An aspartate in a loop of the target sits among serine and arginine side chains from an antibody's heavy chain. The target is a ChsH2 C-terminal OB-fold domain-containing protein from Bradyrhizobium, possibly just one domain of it, and the binder is an antibody Fv.

Target sequence: MVRRIALRDDLFVEGPPPRLVCGKCFETGEISYPLRADARDRVEVDGAGTLLNFTRVLRGIPGLNTSFAIGLIKLDAGPVLTAPLVDWENADLRSGARVSMVIGEIKRDASGNVFVGPKFRPAESVGT

Starting design: VH: QVQLLESGAVLARPGTSVKISCKASGFTSTSLNMHWVKQRPGQGLEWIGGNYPRYGFTMYDPKFQGRVTITADTSTSTVFMELSSLRSEDTAVYYCARIFGMGLDYWGQGTLVTVSS VL: DIQMTQSPSSLSASVGDRVTITCKASQDIELDLSWYQQKPEKAPKSLIYYSFLLDDGVPSRFSGSGSGTDYTLTISSLQPEDFATYYCLQDLDFPYTFGGGTKVEIK

In silico complex, binder last:
Amino acid sequence: MVRRIALRDDLFVEGPPPRLVCGKCFETGEISYPLRADARDRVEVDGAGTLLNFTRVLRGIPGLNTSFAIGLIKLDAGPVLTAPLVDWENADLRSGARVSMVIGEIKRDASGNVFVGPKFRPAESVGT
Amino acid sequence: QVQLLESGAVLARPGTSVKISCKASGFTSTSLNMHWVKQRPGQGLEWIGGNYPRYGFTMYDPKFQGRVTITADTSTSTVFMELSSLRSEDTAVYYCARIFGMGLDYWGQGTLVTVSS
Amino acid sequence: DIQMTQSPSSLSASVGDRVTITCKASQDIELDLSWYQQKPEKAPKSLIYYSFLLDDGVPSRFSGSGSGTDYTLTISSLQPEDFATYYCLQDLDFPYTFGGGTKVEIK
């Protein structure tokens, strides 16, 4: 049996649309990610943001192209986070690019369990 | 205060069973994805198994398959490990630990189980 | 099962020294490796996950690196409070497996 398992139960909600689980400071309204173990308030935020920087990571998955990118993303809601980038092969991957969140495979074990979490792709071009 | 609080030390006879509890408190997350780790006196860490209550599955190291049962009570935020047919080599400290993404980010204080004839 | 071989089993070092500890997996574990610190009579404490990401509150003198089968924990400037036993853990595939541990002693 293949199971689809959230990498962390409190990282995201599936949607539609998928959203990130963040903490919110009641007094200042500041949004933080990830939800800290001691956070007082929980809020769900949109996964739209801007790519600040990225780095290439080599993964040793047999039989696959194992090169991929991890990005540093500034969410429109405020937080900065690190996450895998996807679907960028046909896009101009650079600092300042708009990105949007999808939920996808982070790891898979030999029993067929698929652990999923937030990934970011180039945001679809929208009219001005 | 965030903590994983395990039940107290146990002195047990061979062939009996022990059930250890691990209560999560102070966590904002309601996740009870808990793993159990054994450490014999003066020795290293050994993974026993993990339970994923929301997904309805539990995995065990084959060395413990058939003697260990890991369960959760989500209404009390408590996870349990029961070890049956106790032997002298089961004398160890047993830790519960929360999996939070990757790795075991919070650990209980440990429960000493002593098996003596 | 994925076997984790940790070395050295023990080492002695002075305050201020750079310390390196290695774990070698019997197969590629795809960066799914974490590091733990355990002091005598205490529960382990998480240091690093996903090979190189520092857990919250961990001093920046700790760092992790590696890929494939070979992973390293480095303490750039050993402090007196770093006297402990260190373990790696692979969490790619069940059963999860620990390295045998490295006892770090301060001269």
């Amino acid at each position: 049996m293949v199971r689809r398992i959230a990498l962390r139960d409190d990282l995201f909600v599936e949607g539609p649309p998928p959203r990130l689980v963040c903490g919110k400071c009641f007094e200042t309204g500041e949004i933080s990610y990830p939800l800290r173990a001691d956070a007082r308030d929980r809020v769900e935020v949109d996964g739209a943001g801007t790519l600040l920087n990225f780095t290439r990571v080599l993964r040793g998955i047999p039989g696959l192209n194992t090169s991929f990118a991890i990005g540093l993303i500034k969410l429109d809601a405020g937080p900065v986070l690190t996450a895998p980038l996807v679907d960028w092969e046909n896009a101009d991957l650079r600092s300042g690019a708009r990105v949007s969140m999808v939920i996808g495979e982070i790891k898979r074990d030999a029993s067929g369990n698929v652990f999923v979490g937030p990934k970011f792709r180039p945001a679809e071009s929208v009219g001005t | 205060q965030v903590q994983l609080l395990e039940s107290g030390a146990v002195l047990a006879r061979p062939g009996t069973s022990v059930k250890i509890s691990c209560k999560a408190s102070g966590f904002t997350s309601t996740s009870l994805n808990m793993h159990w780790v054994k450490q014999r006196p003066g020795q290293g860490l050994e993974w026993i198994g993990g339970n994923y209550p929301r997904y309805g599955f539990t995995m065990y190291d084959p060395k413990f398959q058939g003697r260990v049962t890991i369960t959760a009570d989500t209404s009390t935020s408590t996870v349990f490990m029961e070890l049956s047919s106790l032997r002298s080599e089961d004398t160890a400290v047993y830790y519960c630990a929360r999996i939070f993404g990757m790795g075991l980010d919070y650990w209980g204080q440990g429960t000493l189980v002593t098996v003596s004839s | 099962d994925i076997q984790m071989t940790q070395s050295p089993s023990s080492l002695s070092a002075s305050v201020g020294d750079r310390v390196t500890i290695t774990c070698k997996a019997s197969q590629d574990i795809e960066l799914d490796l974490s590091w733990y610190q355990q002091k005598p009579e205490k529960a382990p404490k998480s240091l690093i996950y996903y090979s190189f990401l520092l857990d919250d509150g961990v001093p920046s003198r700790f760092s992790g690196s590696g890929s494939g089968t070979d992973y390293t924990l480095t303490i750039s400037s050993l402090q007196p409070e770093d006297f402990a036993t260190y373990y790696c853990l692979q969490d790619l595939d069940f059963p999860y497996t620990f390295g045998g541990g490295t006892k770090v002693e301060i001269k």

Numbering is sequential along each chain, with no antibody scheme. Binder residues are marked heavy or light, and all others, such as that aspartate, D9, belong to the target. The structures and binding effects here are a prediction model's presumably sensible guesses, and none has been measured.

Heavy F57 in CDR-H2 rests against target R3 and I5, while light Y96 grazes K107. What do heavy F57R and light Y96F do together?

Result: The modelled interface deteriorates sharply, and the mutant has no reliable pose. Arginine may be repelled by target R3, though the lost tyrosine hydroxyl could also matter.

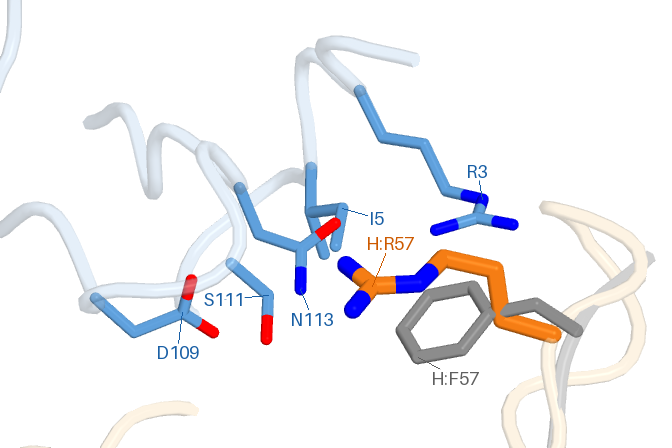
Heavy F57R laid onto the earlier pose, with the old side chain gray, the new one orange, and target R3, I5, D109, S111 and N113 blue. The close-ups each come from a single predicted structure, whose polar contacts are dashed; a bond that most other predictions lack is treated as absent in the text.

Heavy Y55 lies against target I5 and hydrogen-bonds to the A6 backbone, and light Y50 brushes R59 and F68. What follows from heavy Y55L with light Y50K?

Result: A large deterioration leaves the modelled complex uncertain. Leucine cannot make a side-chain hydrogen bond, and lysine brings positive charge near target R59, so either could be responsible.

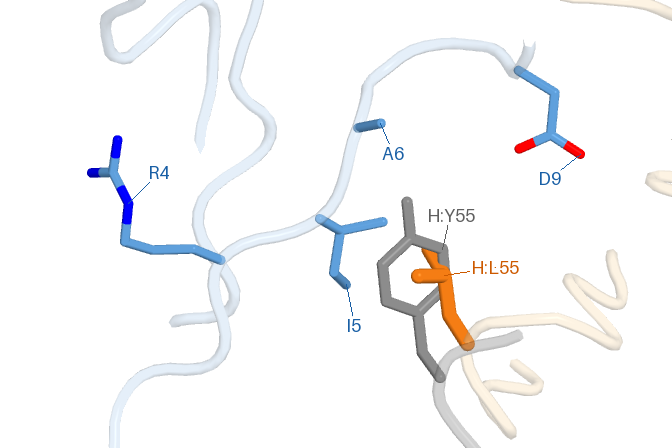
Heavy Y55L with target R4, I5, A6 and D9.

Heavy Y52 contacts target F115, and heavy Y55 meets I5 and A6. How do different rings, heavy Y52H and Y55W, fare?

Result: The modelled interface deteriorates greatly, with no dependable placement. Aromatic character alone seems insufficient at one or both positions.

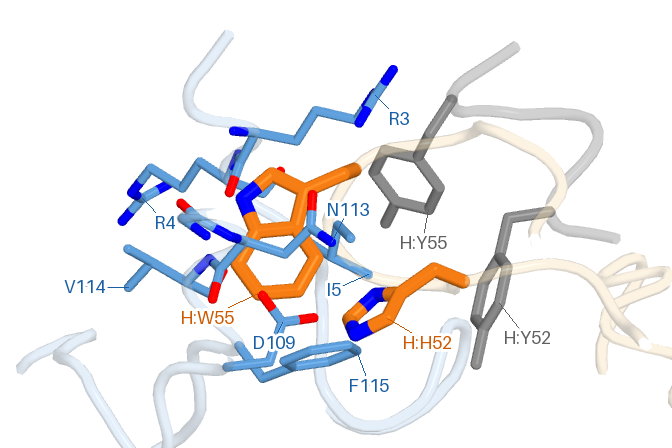
Heavy Y55W and Y52H laid onto the earlier pose, near target residues including R3, I5 and F115.

Light L31 only skims target V57, as light F94 does D109 and N113. What happens with light L31N and F94L?

Result: The modelled interface deteriorates, and the pose is unresolved. Both mutations remove nonpolar surface, but such faint contacts explain little.

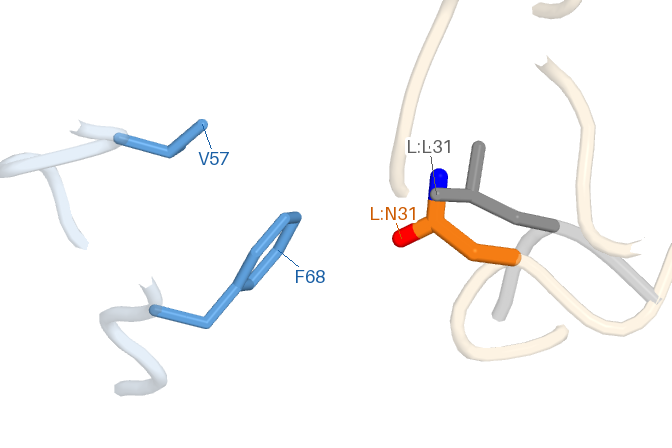
Light L31N with target V57 and F68.

Heavy F57A removes the ring beside target R3 and I5, and light Y50I replaces the one just reaching R59 and F68. How does this mutant compare?

Result: It gives a far poorer modelled interface and no trustworthy pose. Alanine probably leaves target I5 less covered, although the light mutation may share the blame.

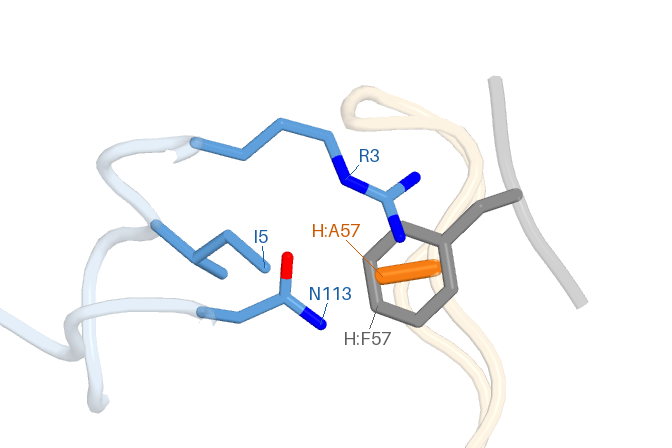
Heavy F57A with target R3, I5 and N113.

Heavy G101 in CDR-H3 pairs backbone to backbone with target L7, and light D91 holds K107 by a salt bridge and a backbone hydrogen bond. What comes of heavy G101L with light D91E?

Result: The modelled interface deteriorates severely and no clear pose emerges, so the starting design remains the running best. Leucine may crowd the close backbone approach, or the longer glutamate may misplace its charge.

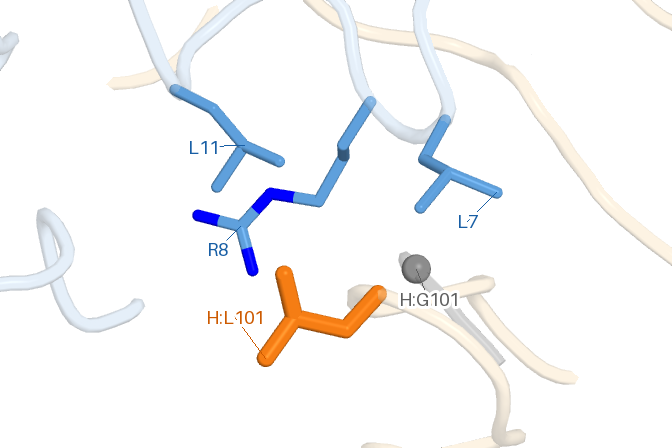
Heavy G101L with target L7, R8 and L11.

Heavy M102 touches target L7 and I106, while light L31 just reaches V57. What is the effect of heavy M102L with light L31I?

Result: The modelled interface improves, and both mutations enter the running best. Heavy L102 keeps only the L7 contact, while light I31 settles against V57 and F68. Elsewhere, light Y50 gains target I70, light L53 gains T82 and heavy L104 gains P34, though heavy R54 loses its packing against D9. Better seating of the light chain on a nonpolar patch is a plausible reason, but neither mutation is tested alone.

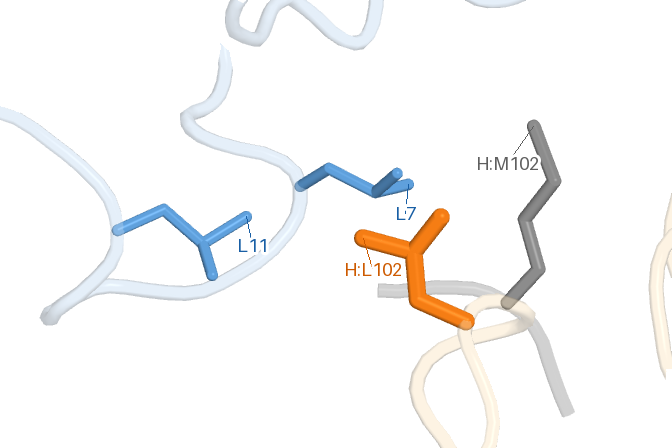
Heavy M102L, with the old binder laid onto the new pose, beside target L7 and L11.

Heavy R54 forms a salt bridge with target D9, and heavy F57 covers R3 and I5. Where do heavy R54K and F57L lead?

Result: The modelled interface deteriorates. Lysine finds no stable partner, and leucine shifts to target N113 and F115. The loss of the salt bridge and the original ring contacts probably outweighs the gains, so keeping a charge need not keep its interaction.

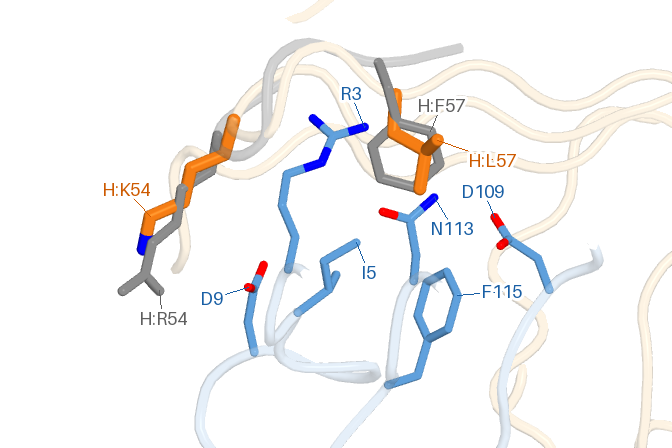
Heavy F57L and R54K with target R3, I5, D9, D109, N113 and F115.

Heavy G56 has no lasting contact, unlike its neighbour heavy F57 on target R3 and I5. What if heavy G56D accompanies F57L?

Result: This pairing also makes the modelled interface deteriorate. The aspartate only grazes target R3, the leucine meets I5 and N113, and light Y50 leaves I70. Both mutants carrying heavy F57L lose that position's packing against R3, which casts suspicion on the leucine without isolating it.

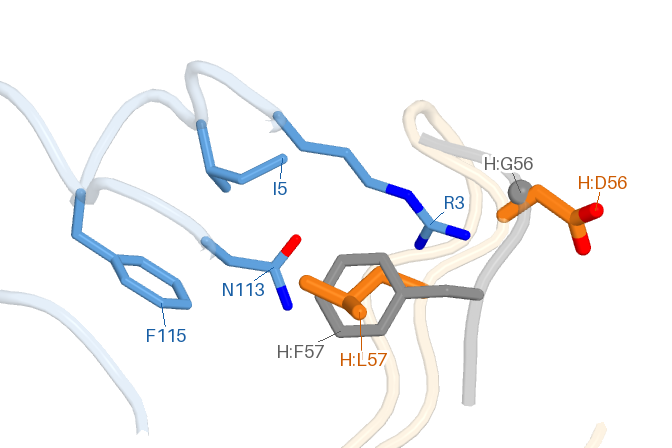
Heavy F57L and G56D with target R3, I5, N113 and F115.

Heavy F100 leans on target R8, and heavy F57 on R3 and I5. How does the model respond to heavy F57D with F100Y?

Result: The modelled interface deteriorates, even though heavy Y100 adds a contact with L7. Heavy D57 keeps I5 and hydrogen-bonds to N113, but sits close to target D109. Repulsion between the two acids, along with the missing ring, may account for the decline.

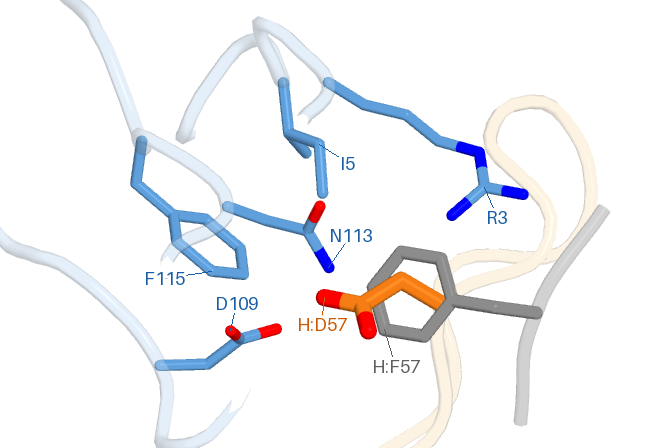
Heavy F57D with target R3, I5, D109, N113 and F115.

Heavy G26 lightly touches target A37, and heavy R54 pairs with the charge of D9. What do the aromatic replacements heavy G26Y and R54W bring?

Result: The modelled interface deteriorates steeply, and the binder cannot be placed with confidence. Tryptophan cannot supply the salt bridge, and either new ring might crowd the target's loops.

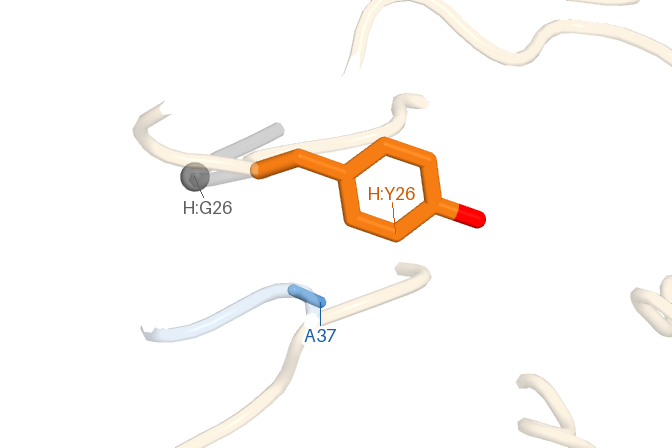
Heavy G26Y with target A37.

With heavy G26 at the edge of target A37 and heavy F57 against R3 and I5, what about heavy G26E and F57W?

Result: Relative to the running best, the modelled interface deteriorates. Tryptophan retains R3 and I5 and adds N113 and F115, while glutamate hardly engages A37. However, hydrogen bonds from heavy T28 to the A37 backbone and from heavy S31 to D9 disappear. Disturbing CDR-H1 may cost more than the larger ring gains.

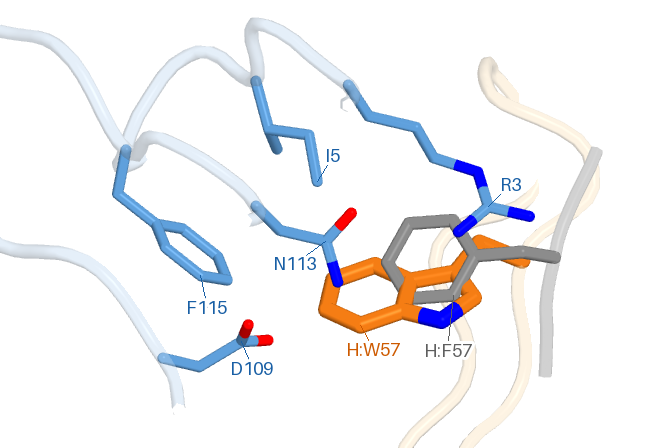
Heavy F57W with target R3, I5, D109, N113 and F115.

Neither heavy G56 nor heavy G103 touches the target consistently. What happens with heavy G56D and G103L?

Result: The modelled interface improves greatly, and both mutations join the running best. Heavy D56 makes a backbone hydrogen bond to target R3, while heavy L103 still has no stable contact. Target D9 gains hydrogen bonds from heavy N33 and, at its backbone, heavy S29, and heavy R54 trades its salt bridge with D9 for packing. Replacing flexible glycines may steady the loops in a useful shape. Heavy G56D did not bring success alongside heavy F57L, so the credit belongs to the present pair.

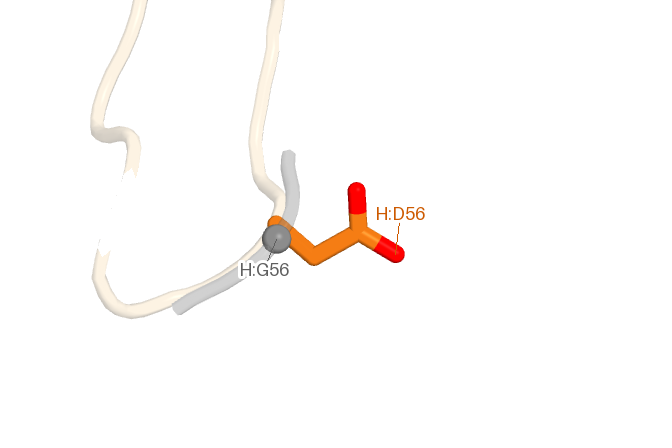
Heavy G56D, with no target residue near enough to be drawn.

Heavy S29 now hydrogen-bonds to target D10 and the D9 backbone, and light F94 lies against D109 and F115. How do heavy S29V and light F94I fare?

Result: There is a large deterioration in the modelled interface. Valine moves to target L35 and A37, isoleucine scarcely reaches D109, and heavy Y55 loses its hold on R4 and D9. Removing the serine hydroxyl may unravel the polar network, with the lost light-chain ring possibly adding to the cost.

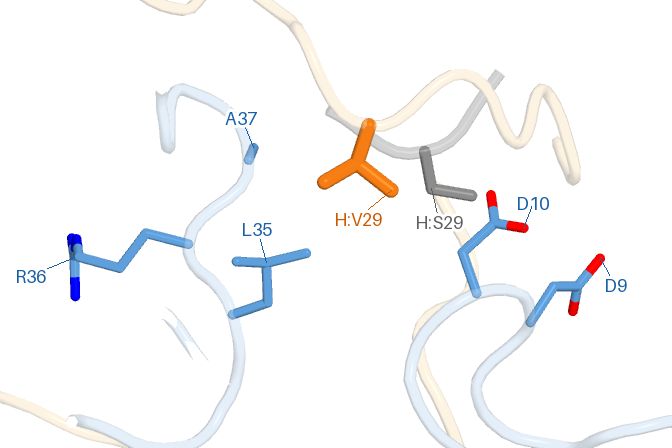
Heavy S29V with target D9, D10, L35, R36 and A37.

Heavy Y55 spans target R4, I5 and D9, with hydrogen bonds to R3, A6 and D9, whereas light L92 merely brushes R108. What do heavy Y55H and light L92Y change?

Result: The modelled interface deteriorates. Histidine keeps the bonds to R3 and D9 but loses the one to A6, along with packing against R4 and D9. Light Y92 remains marginal at R108. The shorter histidine probably cannot bridge everything that tyrosine does.

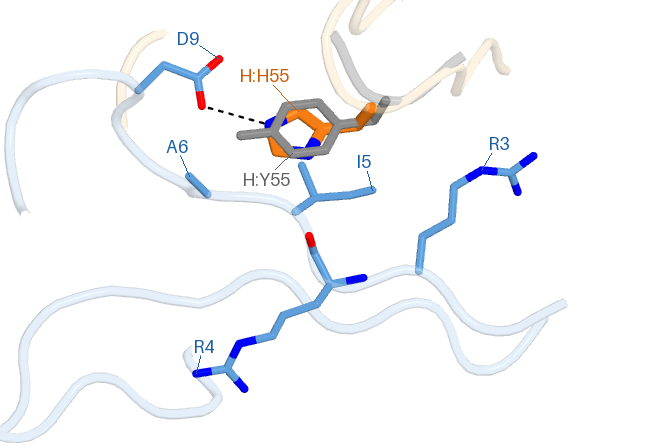
Heavy Y55H with target R3, R4, I5, A6 and D9.

The best design overall carries heavy G56D, M102L and G103L together with light L31I. Its interface is confidently modelled and predicted to be far better than the starting one.

Final design: VH: QVQLLESGAVLARPGTSVKISCKASGFTSTSLNMHWVKQRPGQGLEWIGGNYPRYDFTMYDPKFQGRVTITADTSTSTVFMELSSLRSEDTAVYYCARIFGLLLDYWGQGTLVTVSS VL: DIQMTQSPSSLSASVGDRVTITCKASQDIEIDLSWYQQKPEKAPKSLIYYSFLLDDGVPSRFSGSGSGTDYTLTISSLQPEDFATYYCLQDLDFPYTFGGGTKVEIK

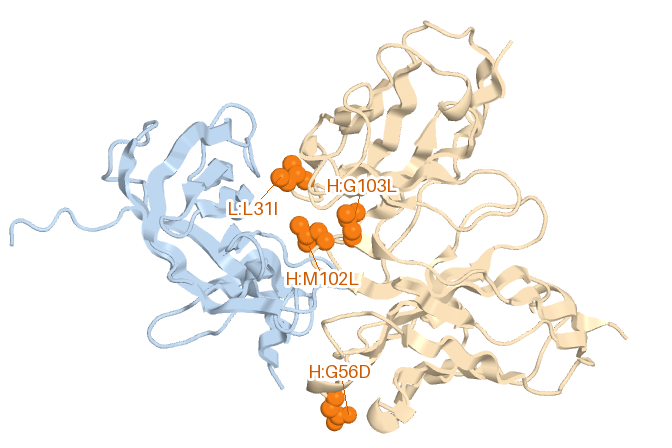
The whole final complex, with the target pale blue, the binder pale orange and side chains that differ from the start as orange spheres.

The predictions favor a binder that surrounds target D9 and D10 with hydrogen-bonding groups: small polar residues at heavy 29, 31 and 33, tyrosine at heavy 55, and arginine at heavy 54, which ends up salt-bridged to D10. Around target I5 they favor the rings of heavy Y52, Y55 and F57. Every mutant that replaces one of these fares worse, though always with a second mutation present. Heavy T28 and G101 supply backbone hydrogen bonds to target A37 and L7, and heavy L102 adds a nonpolar contact with L7.

On the light chain, the favored arrangement sets light I31, Y50, F52 and L53 against the largely nonpolar patch of target V57, F68, I70 and T82. Acidic light E30 and D91 pair with target R59 and K107.

The predictions also favor aspartate at heavy 56 together with leucine at heavy 103, perhaps for loop shape. With the caution that paired mutations require, they argue against charge or a smaller side chain at heavy 57, bulk at heavy 26 or 101, and removing the polar groups around target D9.